# Mutating a minibinder against acyl-coenzyme A thioesterase 13

The target is acyl-coenzyme A thioesterase 13 from Microbotryomycetes.

Target sequence: MAASKAFVERVWQSFLKNAGHDANSFGHLKVTQVPKPGVVEAEMVVKQHQINRVGSLHGGLTSSLVDSMGSLALSSRGLWMTGVSTDINVTFVRAAPLGETVRLQAQVIGQGKTLAYTRVEMFSTKTGKLLAYGSHTKYIALALKSEQNVKFSEDGETQVE

Starting binder: GLRMSVQADDPKVAAFVRELMEDIADEYRDFFGGEDDPPVLDANAIPVEGGYNLQIHVVLYDDDDDDSDDDDGVIVEHNLNFPVPDAEINQ

In silico complex, binder last:
Amino acid sequence: MAASKAFVERVWQSFLKNAGHDANSFGHLKVTQVPKPGVVEAEMVVKQHQINRVGSLHGGLTSSLVDSMGSLALSSRGLWMTGVSTDINVTFVRAAPLGETVRLQAQVIGQGKTLAYTRVEMFSTKTGKLLAYGSHTKYIALALKSEQNVKFSEDGETQVE
Amino acid sequence: GLRMSVQADDPKVAAFVRELMEDIADEYRDFFGGEDDPPVLDANAIPVEGGYNLQIHVVLYDDDDDDSDDDDGVIVEHNLNFPVPDAEINQ
Repeated sequence: MAASKAFVERVWQSFLKNAGHDANSFGHLKVTQVPKPGVVEAEMVVKQHQINRVGSLHGGLTSSLVDSMGSLALSSRGLWMTGVSTDINVTFVRAAPLGETVRLQAQVIGQGKTLAYTRVEMFSTKTGKLLAYGSHTKYIALALKSEQNVKFSEDGETQVE
Repeated sequence: GLRMSVQADDPKVAAFVRELMEDIADEYRDFFGGEDDPPVLDANAIPVEGGYNLQIHVVLYDDDDDDSDDDDGVIVEHNLNFPVPDAEINQ
């Protein structure tokens, strides 16, 4: 397992530990790949507790996935604490019905000493079509100071600090 | 130049926020392009227990003067809201 993926999985477990919003809303989300630092892919089956009154994934829960997936993309760059959200935007394109497996890809588009900007896209694994996309801007100045941060090789295979 | 305004109740807070806004402006140009036009930033620092809540409005224009067809004319407008504790300001 690539070092960056192992780290992302540890950060994800830390999100779930306090039995809060992430755990209760989409704790069954699986990180499937971290192709390189800054890119995280995950999958999730849409379950009963996640649907709106018409039987599709609730838009608020999609927005929470943009939040958490953007944070995990930053964790793949070695950030343990992934900062605080300053702005989240979500566009809903197609419904994700109950029982459908969705695939999410999150990318760090830009990262500086104060902000990080991430993009998240969600697709149907059945049809391949885009279901939703969004962006998530984070204030990371304090997160960059964490003693738990690590550094990876460019391909994310090894931890170099 | 960089156009920014800061509303804060303490000159030390205003100075901290101005430095932060300069960093944000540089990062926005890096993230989104727009190398010719500096972003416009307005900030309000709202005192709260233990620190401040910052509200920073950022607008980045891609002004090619009218007929440059090279770029997509990206316009980015964000409202950034986040807390900053007193400890960070007082460093």

Every structure and outcome here is a computed prediction, untested by experiment.

## I to A at position 24, E to D at 27, E to D at 88

What happens to affinity when these three binder side chains are shortened? Predicted affinity falls.

On the binder's first helix, I24 rests against target L115, while E27 hydrogen-bonds to the backbone of target K113, T114 and L115. On its second helix, E88 hydrogen-bonds to target Y139. Shorter side chains might lose some of these partners, but the variant cannot be placed reliably. The starting design remains the current lead.

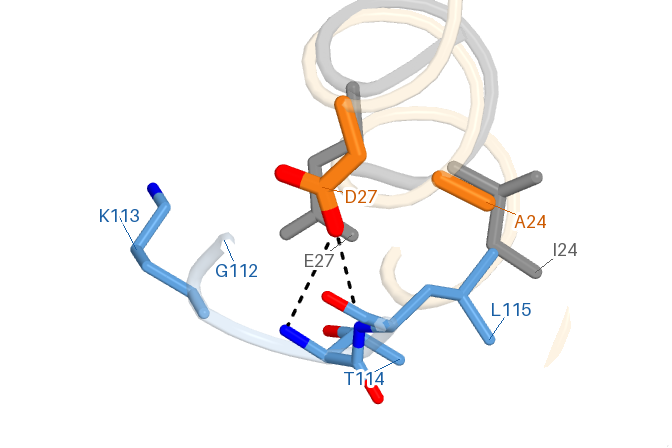
E to D at position 27 and I to A at 24 near target G112 through L115, with old side chains gray, new ones orange and target residues blue. Only one of the repeated predictions is pictured each time, with dashes for its possible hydrogen bonds; the description keeps to bonds found in a majority of the models.

## D to E at position 23, E to N at 27, F to R at 32

Do these first-helix mutations damage the interface? Yes, binding is predicted to suffer.

Binder D23 forms a salt bridge with target K113, and binder F32 lies against target Y117. The variant keeps the charge at 23, neutralizes 27 and trades a ring for a positive charge at 32. The last two seem the likelier culprits, though its binding position is uncertain.

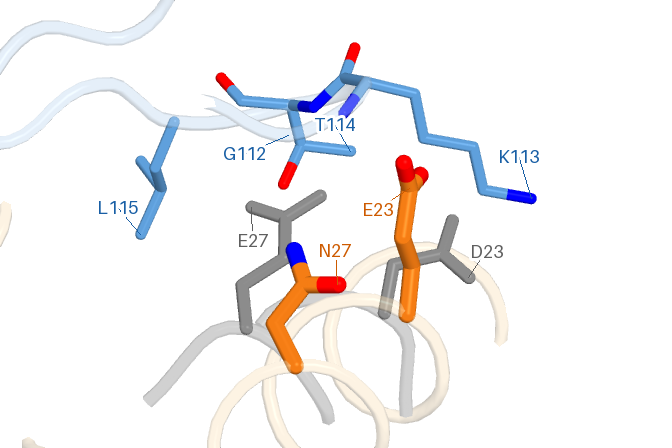
E to N at position 27 and D to E at 23, overlaid on the earlier design's pose beside target G112 through L115.

## L to V at position 20, L to F at 80

Does this pair strengthen, weaken or preserve binding? It weakens it, by the computed estimate.

Binder L20, on the first helix, touches target T114 and Y139; binder L80, on the fourth strand, touches target T86. Both positions stay hydrophobic, suggesting that shape matters, but there is no dependable complex to inspect.

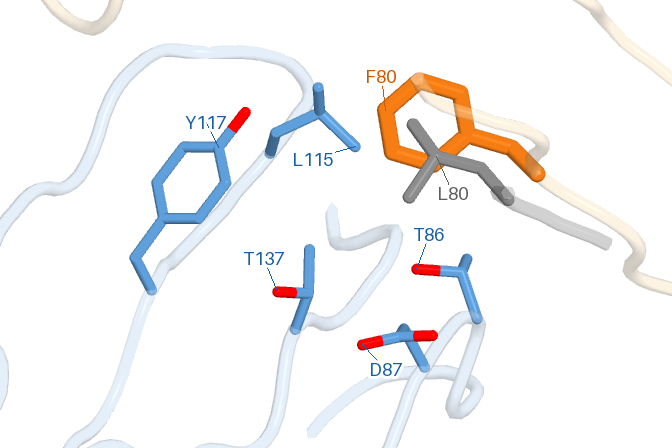
L to F at position 80, with target T86, D87, L115, Y117 and T137.

## L to F at position 20, F to M at 32

How does affinity respond when the first helix gains a ring at one site and loses one at another? It is predicted to fall.

The larger residue at 20 may crowd target T114 and Y139, and flexible methionine may cover target Y117 less well. With the variant's placement unresolved, both ideas remain guesses.

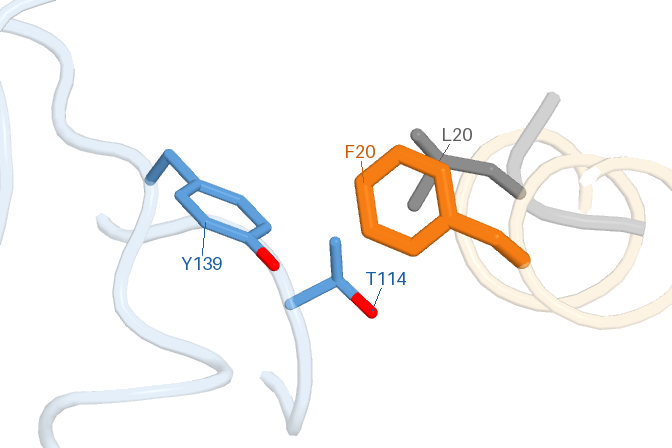
L to F at position 20 beside target T114 and Y139.

## D to H at position 23, F to W at 31

Is the interface harmed by these first-helix mutations? No, predicted binding holds.

Binder H23 gives up the salt bridge to target K113 but still touches T114. Binder W31 keeps the old ring's contacts with target G110, Q111, L115 and Y117, and adds A116. Elsewhere, binder Q91 loses its hydrogen bond to target K145. Gains and losses may cancel, and the variant is not carried forward.

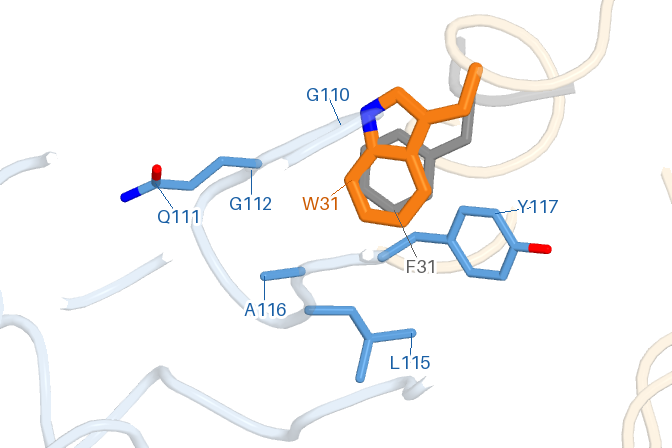
F to W at position 31 among target G110 through G112 and L115 through Y117.

## E to H at position 27, Y to Q at 28, H to T at 78

Would you expect stronger, weaker or unchanged binding here? Weaker, according to the prediction.

Histidine lacks the carboxylate with which binder E27 holds the target's loop backbone, and glutamine removes the ring that binder Y28 sets against target L115. Binder H78, on the fourth strand, only grazes the target, so the helix mutations look more suspect. No trustworthy arrangement emerges to check this.

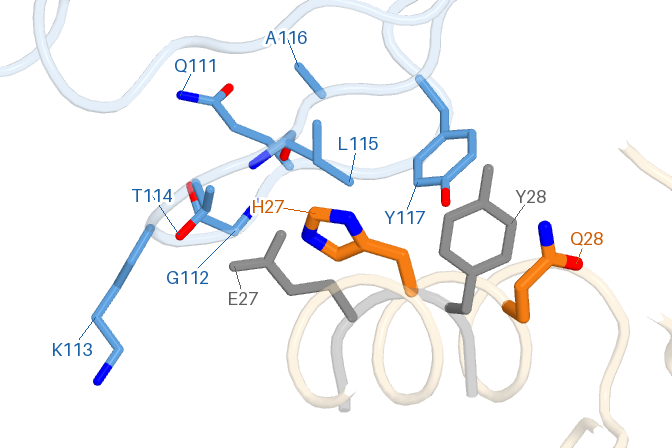
E to H at position 27 and Y to Q at 28 beside target Q111 through Y117.

## I to M at position 24, H to Q at 78

What happens to affinity with these two flexible side chains? Predicted affinity rises, and this variant becomes the current lead.

Binder M24 keeps the contact with target L115 and also reaches Y139. Binder Q78 replaces a glancing approach with packing against target D87 and a hydrogen bond to T137. Binder L80 now meets target L115 too. Longer hydrophobic reach and a well-placed amide could both contribute.

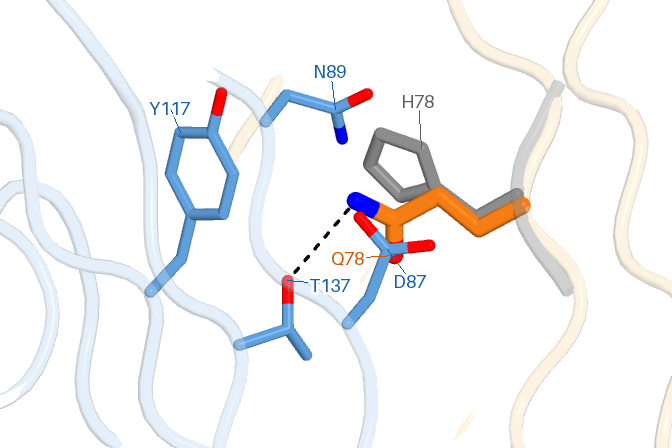
H to Q at position 78, with target D87, N89, Y117 and T137.

## M to W at position 24, F to E at 32

Does this pair damage the interface? Yes, predicted binding suffers badly.

Tryptophan may be too bulky for the space binder M24 fills beside target L115 and Y139. Glutamate puts a charge where a nonpolar ring meets target Y117. Either could explain why the variant finds no convincing fit.

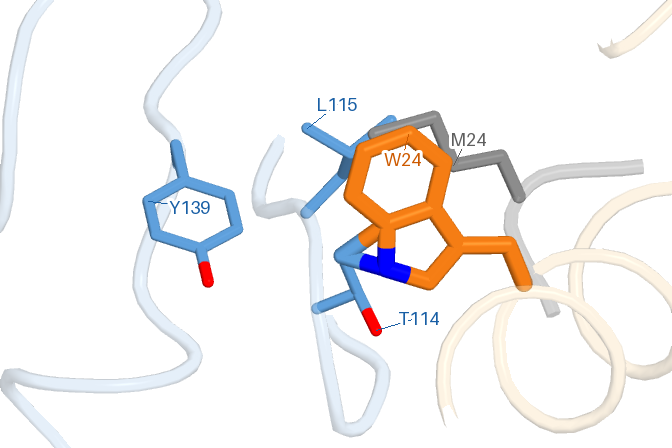
M to W at position 24 near target T114, L115 and Y139.

## F to Y at position 31, P to R at 83

Do these mutations strengthen, weaken or preserve binding? They are predicted to weaken it.

Binder Y31 gains a hydrogen bond to the backbone of target G112 but leaves L115, A116 and Y117. On the binder's fourth strand, R83 loses proline's faint touch on target V84, while N81 gains a backbone hydrogen bond with target T86. Binder M24 and L80 lose target Y139 and L115, respectively. The new bonds apparently fail to repay the lost packing.

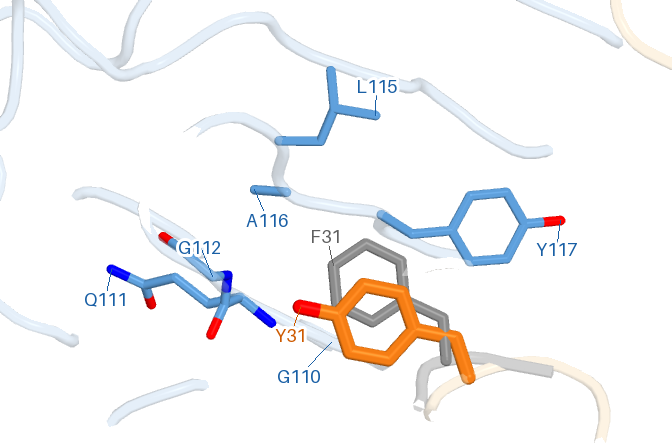
F to Y at position 31, with target G110 through G112 and L115 through Y117.

## Y to Q at position 28, F to N at 32, E to D at 88

Where does affinity go when two rings become amides and an acid is shortened? It falls steeply in the prediction.

The binder loses aromatic surfaces that cover target L115 and Y117, and its D88 may fall short of target Y139. The modelled complex is too uncertain to apportion blame.

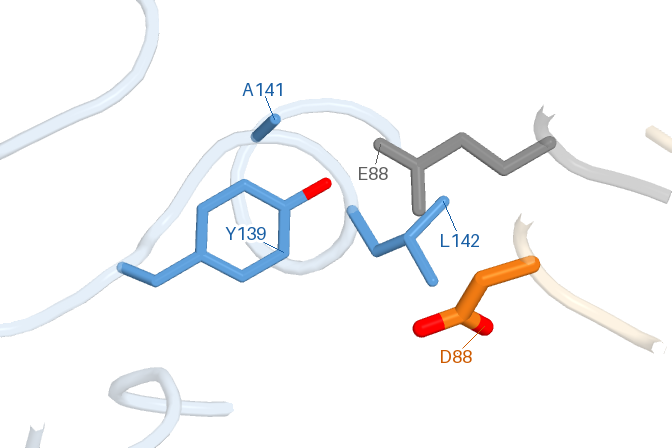
E to D at position 88 near target Y139, A141 and L142.

## F to M at position 82, E to R at 88

Do these two mutations hurt the interface? Yes, binding is expected to suffer greatly.

Binder F82, on the fourth strand, touches target T86 and Y139. Binder E88 hydrogen-bonds to that same tyrosine and touches target L142. Removing the ring and reversing the charge may disrupt this shared patch, although the new contacts cannot be assigned.

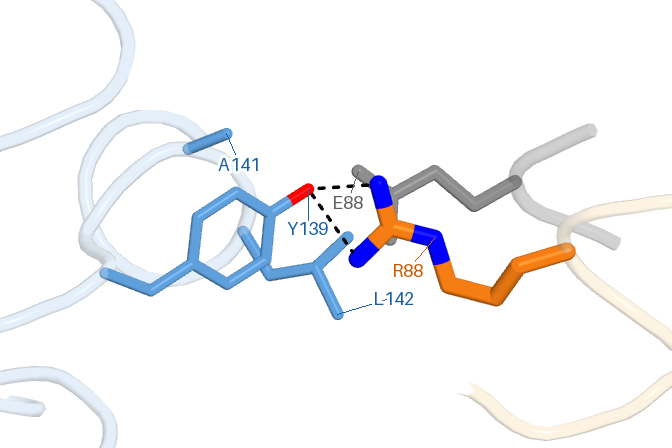
E to R at position 88 beside target Y139, A141 and L142.

## V to K at position 76, N to G at 81

What is your estimate for these fourth-strand mutations: stronger, weaker or preserved binding? Much stronger, as computed, and the variant becomes the current lead.

Binder V76 has no lasting target contact, whereas K76 lies along target Y117 and hydrogen-bonds to it, plausibly using both its long carbon chain and its amine. Binder G81 makes a backbone hydrogen bond with target T86, which the asparagine only brushes in the previous lead.

Binder Q78 also gains a hydrogen bond to target D87, and binder L80 reaches target T137, though binder Y28 leaves target L115. Neither mutation can claim the credit alone.

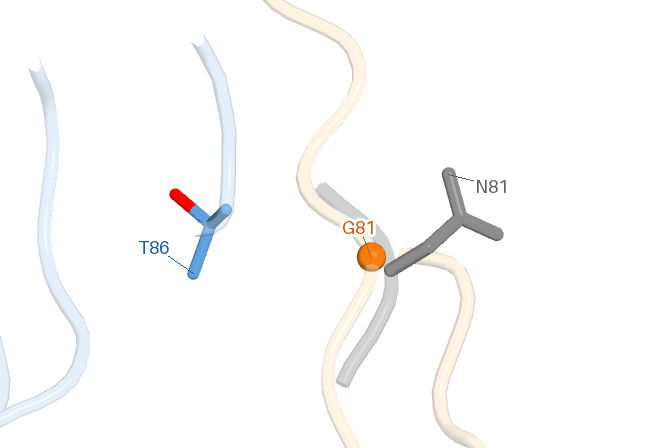
N to G at position 81 beside target T86.

## E to R at position 22, D to F at 86

What happens to affinity when these two acids are replaced? Predicted affinity holds steady.

These sites, on the binder's first and second helices, have no persistent target contact before or after, which probably explains their tolerance. The current lead stays.

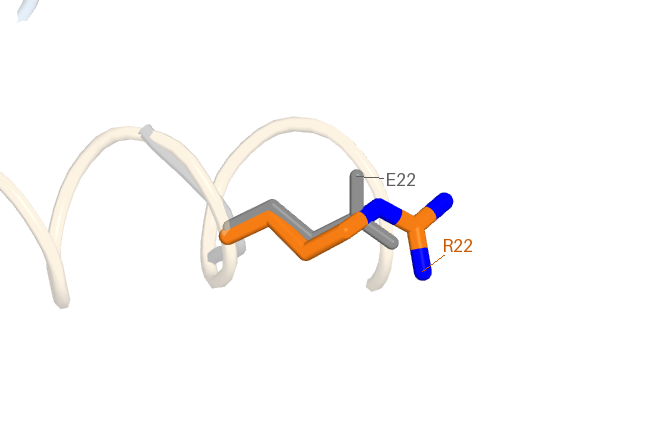
E to R at position 22, with no target residue near enough to draw.

## Q to N at position 7, D to S at 37

Do these smaller polar residues damage the interface? No, binding is expected to hold.

Neither binder position, 7 in the first strand or 37 in a loop, engages the target consistently in either form. The mutations are not kept.

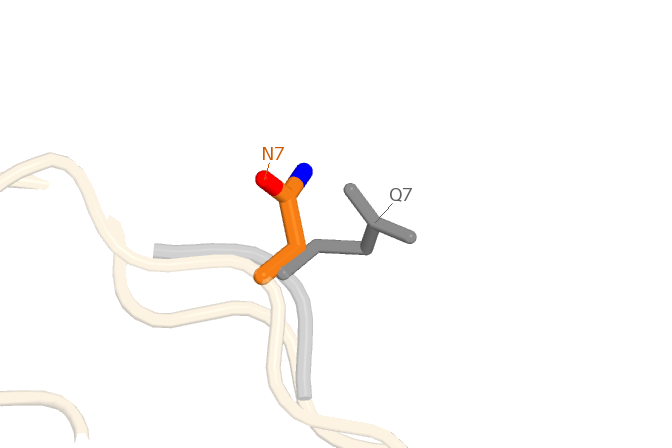
Q to N at position 7, with no target residue within drawing range.

## F to T at position 31, K to A at 76, N to A at 79

Does trimming these side chains strengthen, weaken or preserve binding? It weakens it sharply, by the computed estimate.

Threonine probably cannot span target G110, Q111, L115 and Y117 as binder F31 does, and alanine cannot reproduce binder K76's hydrogen bond to target Y117. Binder N79, on the fourth strand, only skims target T86 and D87. Where the variant would sit is unclear.

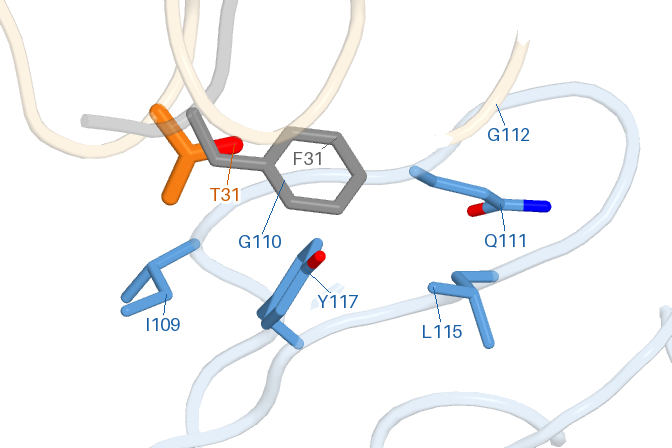
F to T at position 31 among target I109 through G112, L115 and Y117.

## F to A at position 32, N to R at 79, E to F at 88

How does affinity change with this trio? It is predicted to drop heavily.

The binder loses a ring against target Y117 and a hydrogen-bonding partner for target Y139, while gaining a large charged residue near target T86 and D87. The losses may dominate, but no reliable structure separates these effects.

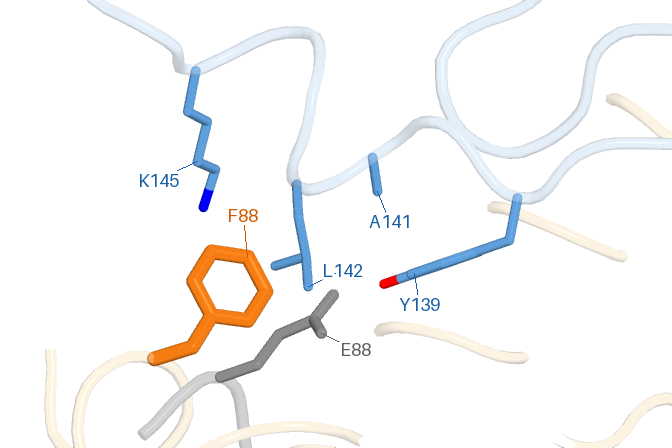
E to F at position 88, with target Y139, A141, L142 and K145.

## E to D at position 19, E to D at 27, P to V at 39

Does this combination harm the interface? No, it is predicted to benefit binding, and it becomes the current lead.

Binder D27 packs less against target T114 but keeps the hydrogen bonds to that side chain and to the backbone of K113, T114 and L115. Binder D19, on the first helix, and V39, on the second strand, remain without steady target partners.

Binder Y28 regains target L115, and binder F31 adds target G112, perhaps because the shorter acid lets the helix settle differently. However, the binder loses D23's salt bridge to target K113, M24's contact with target Y139 and G81's backbone bond to target T86. The contacts therefore do not fully explain the gain. They do suggest that D27 alone does not account for the first variant's decline.

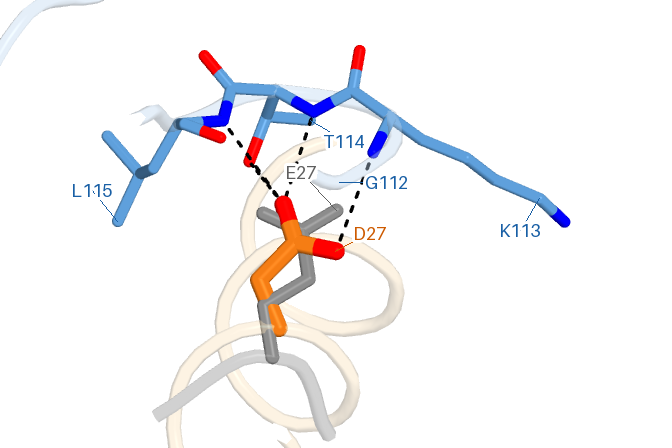
E to D at position 27 beside target G112 through L115.

## D to N at position 27, F to I at 82

Is binding strengthened, weakened or preserved by this pair? It is greatly weakened in the prediction.

Binder N27 keeps backbone hydrogen bonds to target T114 and L115 but loses those to the K113 backbone and T114 side chain. An amide has only one accepting oxygen where a carboxylate has two, which may explain this. Binder I82 keeps target Y139 but loses T86. Binder D23 and F31 also leave target K113 and G112, respectively, and new packing on target L115 and V84 apparently cannot compensate.

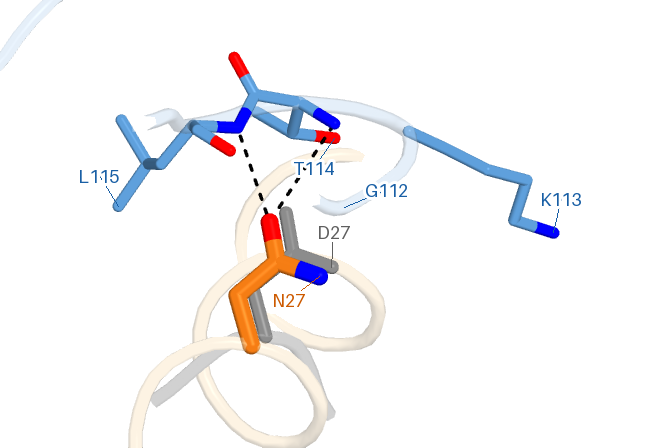
D to N at position 27 beside target G112 through L115.

## What this target wants from a binder

The best design, predicted to bind far better than the start, carries E to D at position 19, I to M at 24, E to D at 27, P to V at 39, V to K at 76, H to Q at 78 and N to G at 81.

Final binder: GLRMSVQADDPKVAAFVRDLMEDMADDYRDFFGGEDDPVVLDANAIPVEGGYNLQIHVVLYDDDDDDSDDDDGVIKEQNLGFPVPDAEINQ

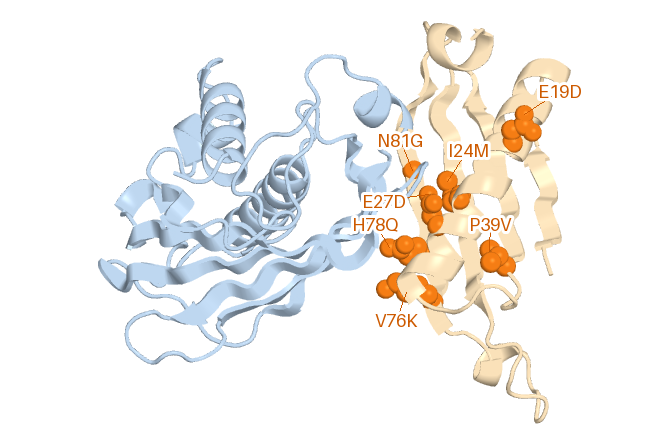
The whole final complex, with the target pale blue, the binder pale orange and side chains that differ from the start as orange spheres.

Because every variant combines mutations, the preferences of single positions are inferences. On the binder's first helix, the predictions favor an acid at 27 to hold the backbone of target K113 through L115. Around it, they favor medium-sized hydrophobic residues at 20 and 24 and rings at 28, 31 and 32, covering target L115, Y117 and Y139. Phenylalanine suits 31, and tryptophan appears tolerated.

Along the fourth strand, they favor a long hydrogen-bond donor at 76 for target Y117, an amide at 78 for target T137, and leucine at 80 with phenylalanine at 82 over target T86. Glycine at 81 accompanies the largest gain, and glutamate at 88 supplies a partner for target Y139.

The predictions disfavor variants that neutralize 27, put bulky rings at 20, 24 or 80, add a hydroxyl to the ring at 31, remove the interface aromatics or replace binder E88. Binder positions 7, 22, 37 and 86 appear more forgiving.